Biochemist: The target is a Ppx/GppA phosphatase domain-containing protein from Pseudomonadota.

Target sequence: MSITLHIGQEQTTVTSDASTLVLDLGSTRTAHAFFRHTPPTLGELENAIMAVEDEVTRARSLVAGDPTLETTGMAIREIALLAGVRDQPVMELSIEAVERMFDLLAALVQGRPASSAGLPNTREFAATLLILREFMHHLQFAAIRIADTDA

Starting minibinder: SLDEEVRQFVYDFLYQFRWFYEMRFKRLLEKAESGSLTEEDVREFIEAFRRFIEREVERFERRLREQ

Backbone model:
């Protein structure tokens, strides 16, 4: 059994065989709701973390059967490529890699020199990465499988 | 069950606290050790820590009610 995660601009959907749950999270929606600065301030990121956690945990009932996590979204594929996952038709992005990416974002937020390690400096990227991190952690997914959209 | 709710809360809390520690506690200590600490730094830390704890307690209480 699988669950499909799609992080869109205005909505995030969690789709099982039986149903789709719509979360009020999105790259644009979340960025505009919480981030006034580019990069976000630490306080803005902290506020967003709290709200995103509350929202992603709404999906707990859909994941009760230990499903696999999948996506075809280009935003998550971009995160995987930046994290060093080999570019191939089907990729896998581990929670450990997502955490490393989030640590780089944190460094950017704090103005550290390593912040330019190739991360997009946009509020939308920060929001997308945050949503993915919170979803995978709190719903206990070790990895997300990224399929080719043209397949 | 109460056991499962406590385990889940502790799992979630420790995850967010580790990040909060790295971003706020460590930074505050670094400034104190380098002599660059300001009163505003301390005020910001206190506000952020209070908000973090209040949020985590509220979340735990909410989850217990939903049992």

Structural biologist: Every structure and every effect on binding here is a computer prediction, not a measurement.

Biochemist: The first candidate is E56→R, in the binder's second helix, where the glutamate sits near target E53. What happens?

Structural biologist: Predicted affinity increases, and this becomes the parent sequence. R56 forms a salt bridge with target E53 and lies against target M50. Turning repulsion between like charges into attraction is the likely reason.

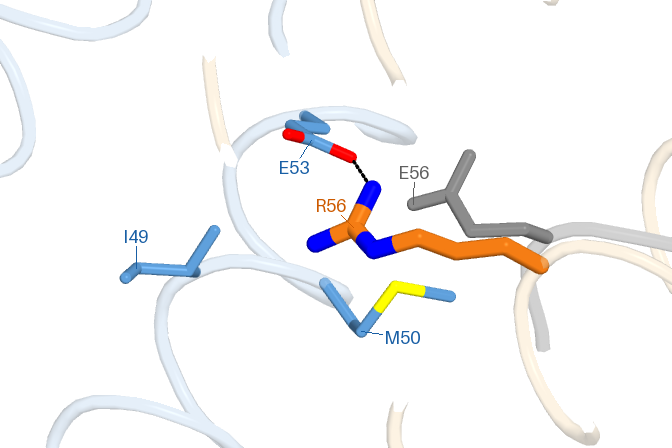
E56→R beside target I49, M50 and E53, with the old side chain gray, the new one orange and target residues blue. Only one of the repeated predictions is pictured each time, with dashes for its possible hydrogen bonds; only those that persist from model to model count as bonds in the text.

Biochemist: What about Y11→T with R24→H, in the first helix? Y11 rests on target H137 and Q140, while R24 touches target L42 and pairs with target E46.

Structural biologist: The pair is expected to hurt. T11 has no stable contact, and H24 keeps L42 but offers E46 a hydrogen bond in place of the salt bridge. Either loss could be responsible.

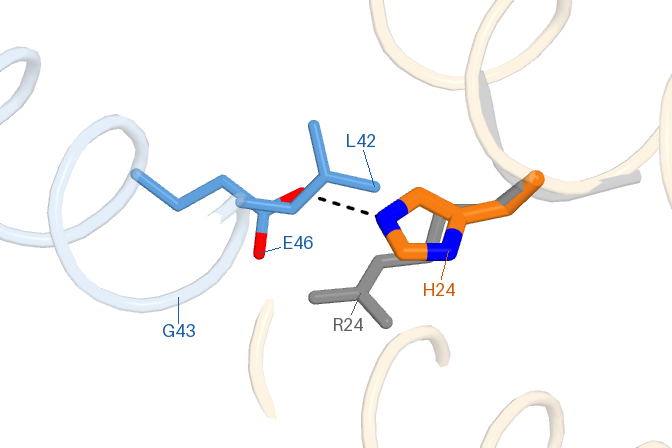
R24→H with target L42, G43 and E46.

Biochemist: And R24→Y alone, at that same spot by target L42 and E46?

Structural biologist: Predicted affinity decreases. The tyrosine lies against both and hydrogen-bonds to E46, but it is uncharged. This suggests that the acidic neighbor favors a positive partner over extra packing.

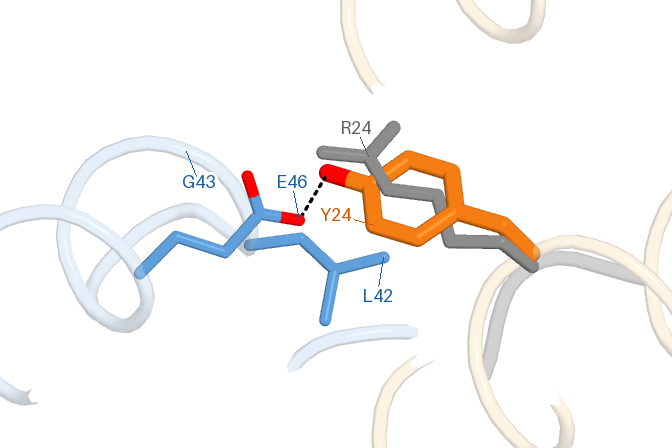
R24→Y with target L42, G43 and E46.

Biochemist: Next is M23→K with R63→E. M23 nestles against target L42 and A106, with a backbone-mediated hydrogen bond to target Q110. R63, in the second helix, pairs with target D54.

Structural biologist: Predicted affinity falls sharply, and the binder can no longer be placed reliably, so new contacts are unknown. Lysine might put a charge on a greasy patch, and glutamate might repel D54, but the effects cannot be separated.

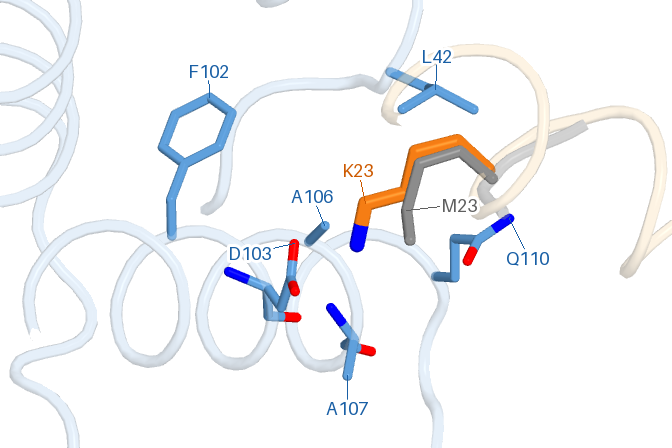
M23→K, with the variant laid onto the earlier pose, near target L42, F102, D103, A106, A107 and Q110.

Biochemist: How does R18→L fare? This first-helix arginine bridges to target E99 and also sits near target R133.

Structural biologist: Predicted affinity is about the same, so the parent sequence stays. L18 makes no lasting contact. Perhaps losing an attraction and a repulsion together evens out.

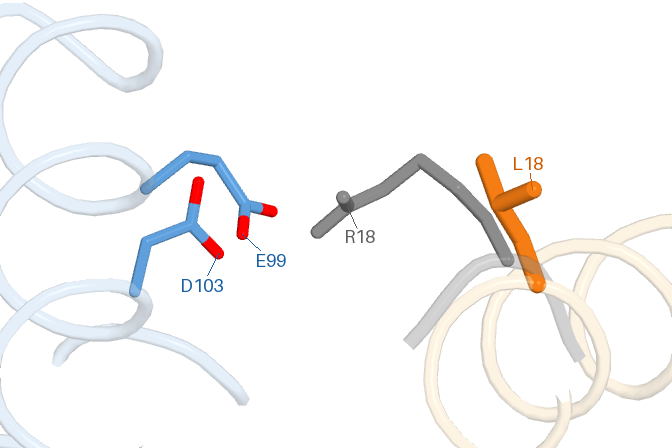
R18→L with target E99 and D103.

Biochemist: Take D12→E with R24→V. In the first helix, D12 touches and hydrogen-bonds to target H138, and R24 has its contacts with target L42 and E46.

Structural biologist: These are expected to hurt a great deal. E12 still touches H138, but loses the hydrogen bond and lies near the like charge of target E53. V24 retains only L42. Losing the E46 salt bridge fits the other results at 24, though E12 may share the blame.

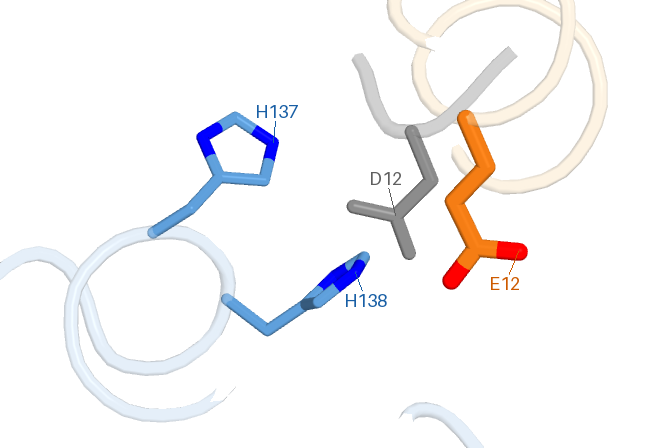
D12→E with target H137 and H138.

Biochemist: What does W19→F do? The tryptophan, midway along the first helix, sits among target L42, L45, I49, F102 and A106.

Structural biologist: It is expected to help, and joins R56 in the parent sequence. F19 contacts L42, I49 and F102, while binder D12 gains a salt bridge to target R60 and binder Q16 a hydrogen bond to target H138. Other contacts lapse, so my inference is tentative: a smaller hydrophobic side chain may let the helix settle more comfortably.

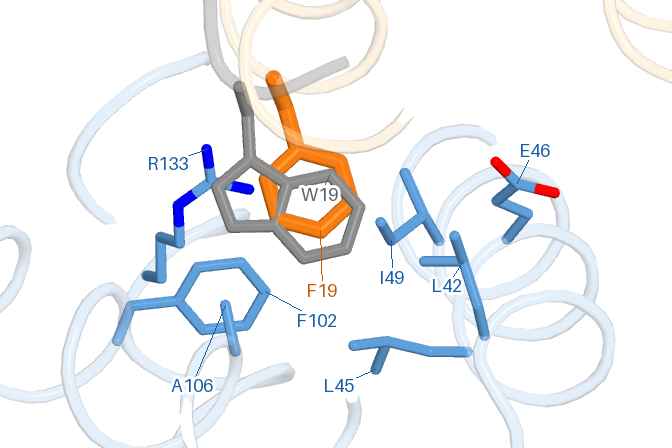
W19→F with target L42, L45, E46, I49, F102, A106 and R133.

Biochemist: Then E22→K, at a first-helix position with no consistent target contact?

Structural biologist: Predicted affinity hardly moves, and the replacement is not kept. K22 does form a salt bridge with target D103, but such a pair may gain little if it remains exposed to water.

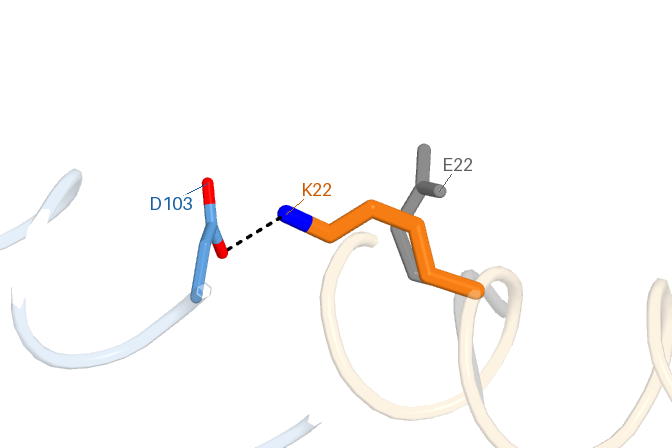
E22→K with target D103.

Biochemist: Consider R56→V. The arginine lies along target M50 and pairs with target E53.

Structural biologist: Predicted affinity goes down. Valine only grazes M50 and makes no bond to E53. It probably lacks both the reach and the charge this site favors.

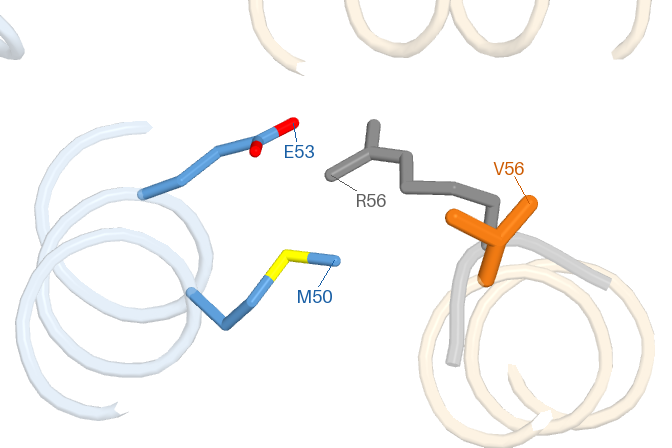
R56→V with target M50 and E53.

Biochemist: And R56→Y, replacing the same contacts with target M50 and E53?

Structural biologist: That is also expected to hurt, so R56 stays. Tyrosine reaches M50 and hydrogen-bonds to E53, so reach alone seems insufficient. Arginine outperforms glutamate, valine and tyrosine here, which points to its positive charge.

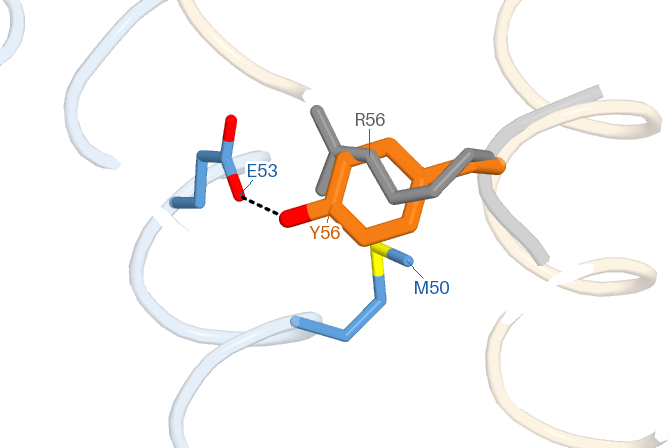
R56→Y with target M50 and E53.

Biochemist: Now Y15→K with R55→L. Y15, in the first helix, lies against target E99, R133 and H137, hydrogen-bonding to E99 and R133. R55, in the second, touches target N47 and M50 and hydrogen-bonds to N47.

Structural biologist: Together they lower predicted affinity. K15 keeps only H137, and L55 only M50. Both give up packing and hydrogen bonds, so either could account for the decline.

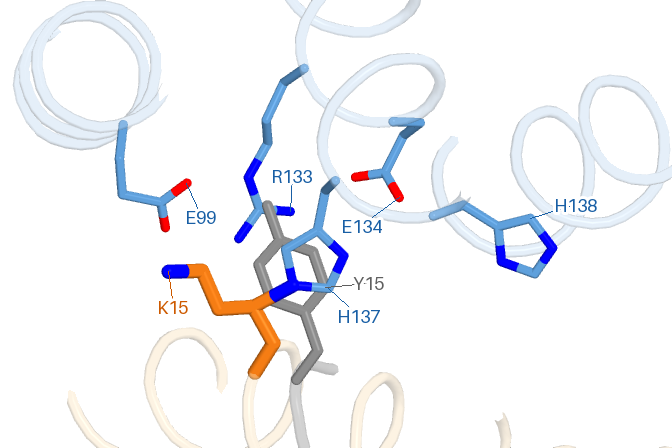
Y15→K with target E99, R133, E134, H137 and H138.

Biochemist: What about Q8→K, early in the first helix? The glutamine leans on target R60 and hydrogen-bonds to it.

Structural biologist: There is no real change in predicted affinity, and the parent sequence stands. K8 still touches R60, now with a like charge and no hydrogen bond. That bond apparently contributes little.

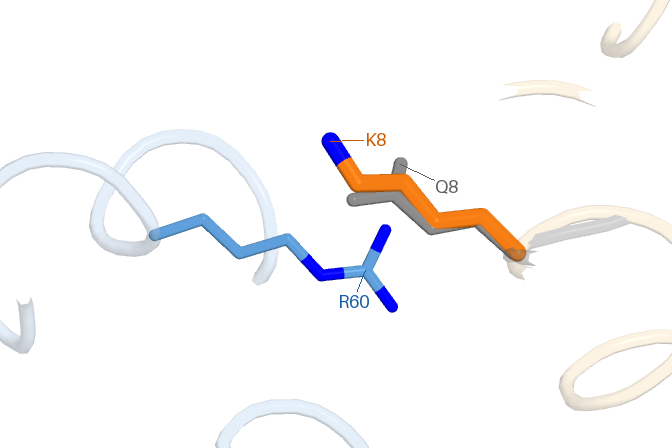
Q8→K with target R60.

Biochemist: Another candidate combines E30→R and R55→K. E30, late in the first helix, pairs with R112 in a target loop, and R55 contacts target N47 and M50.

Structural biologist: Predicted affinity drops. R30 has no stable partner, and K55 keeps M50 but loses N47. Lysine preserves the charge without arginine's broad hydrogen-bonding group, which may matter, but so may placing R30 near another arginine.

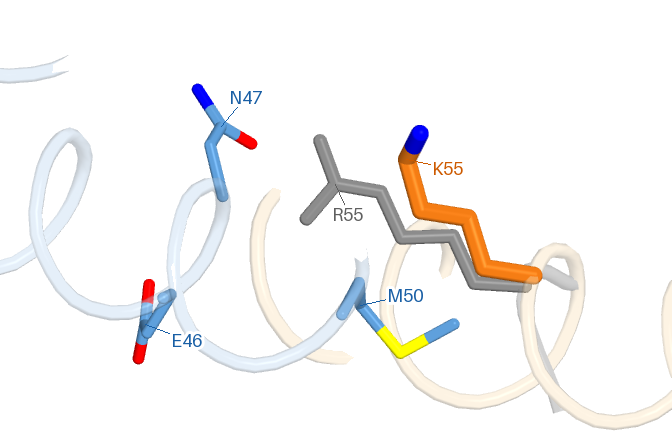
R55→K with target E46, N47 and M50.

Biochemist: How about Q8→N with R59→L? Q8 contacts target R60. R59, in the second helix, lies against target E53 and forms salt bridges with it and target D54, close to the like charge of R60.

Structural biologist: This pair is expected to help, and both replacements enter the parent sequence. N8 hydrogen-bonds to target Q140, while L59 just brushes target E53 and H138. Binder D12 trades target R60 and H138 for a hydrogen bond to target H137. That rearrangement, or relief of repulsion from R60, may outweigh the lost salt bridges, but neither replacement can be credited alone.

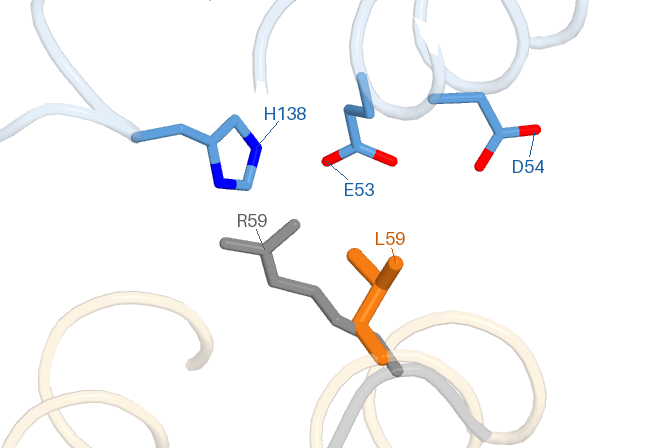
R59→L, with the old binder laid onto the new pose, near target E53, D54 and H138.

Biochemist: And E30→Q, where the glutamate pairs with target R112?

Structural biologist: Predicted affinity is essentially unchanged, and E30 is retained. Q30 has no persistent contact, so that salt bridge looks dispensable. The earlier decline with E30→R and R55→K probably involves more than its loss.

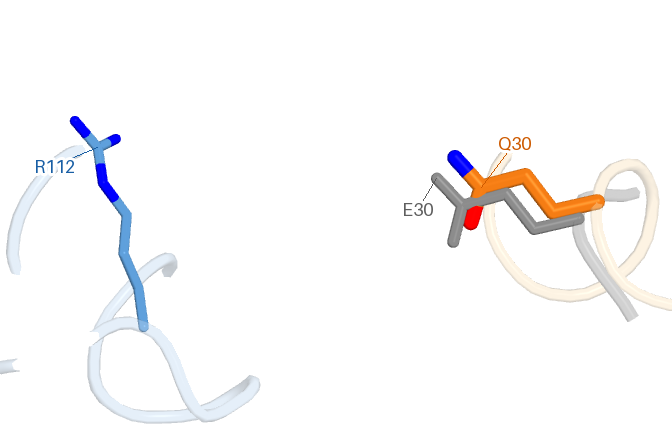
E30→Q with target R112.

Biochemist: What of Q16→A with V57→L? Q16, in the first helix, hydrogen-bonds to target E53, R133 and E134. V57, in the second, has no regular contact with the target.

Structural biologist: The combination is expected to hurt. Neither new side chain holds a target contact. Losing the glutamine's hydrogen bonds is the more obvious explanation, although L57 could disturb the binder's own packing.

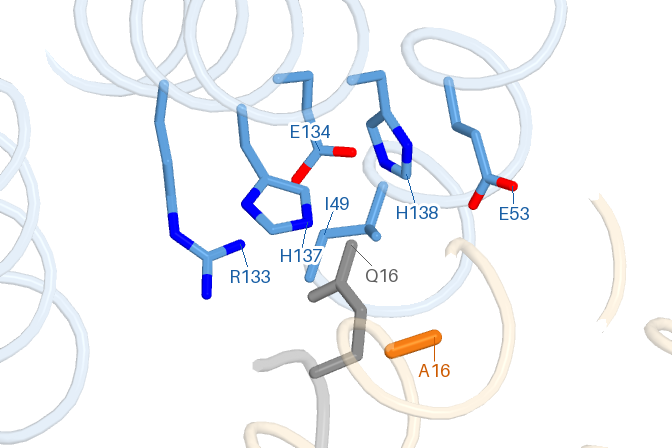
Q16→A with target I49, E53, R133, E134, H137 and H138.

Biochemist: Then F19→L? In the current parent sequence, the ring rests against target L45, F102 and A106.

Structural biologist: Predicted affinity stays about level, so F19 remains. Leucine keeps only F102, which suggests that a moderately sized hydrophobic side chain suffices, aromatic or not.

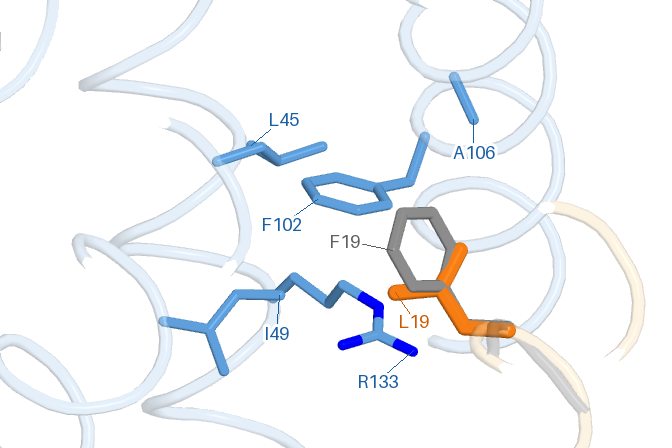
F19→L with target L45, I49, F102, A106 and R133.

Biochemist: Which design comes out best overall?

Structural biologist: The one carrying Q8→N, W19→F, E56→R and R59→L. Its predicted affinity is far higher than the starting design's, and its interface is modelled with confidence.

Final sequence: SLDEEVRNFVYDFLYQFRFFYEMRFKRLLEKAESGSLTEEDVREFIEAFRRFIERRVELFERRLREQ

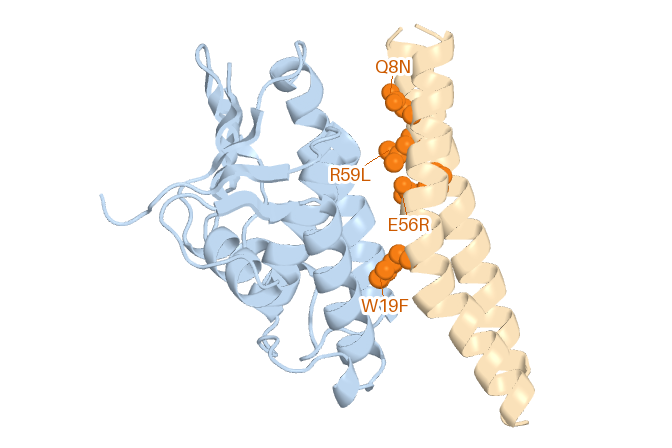
The whole final complex, with the target pale blue, the binder pale orange and side chains that differ from the start as orange spheres.

Biochemist: So what does this target want from a binder?

Structural biologist: The predictions favor a hydrophobic center flanked by well-placed charges and hydrogen bonds. At binder position 19, facing target L45, F102 and A106, phenylalanine does better than tryptophan, and leucine about matches phenylalanine. Arginine is favored at binder 56, opposite target E53, and at binder 24, opposite target E46. Single replacements support these preferences.

The evidence elsewhere comes from paired replacements and is less certain. It favors keeping binder M23 against target L42 and A106, binder Y11 and Y15 against target H137, and binder Q16 bonded to target E53, R133 and E134. It also favors the short aspartate at binder 12, arginine at 55 beside target M50, and N8 together with L59.

The things to avoid are an acidic residue at binder 56, neutral substitutes for R24 or R56, and especially the combinations M23→K with R63→E and D12→E with R24→V. Not every salt bridge counts, though: adding one at binder 22, or removing one at 18 or 30, leaves predicted affinity about where it is.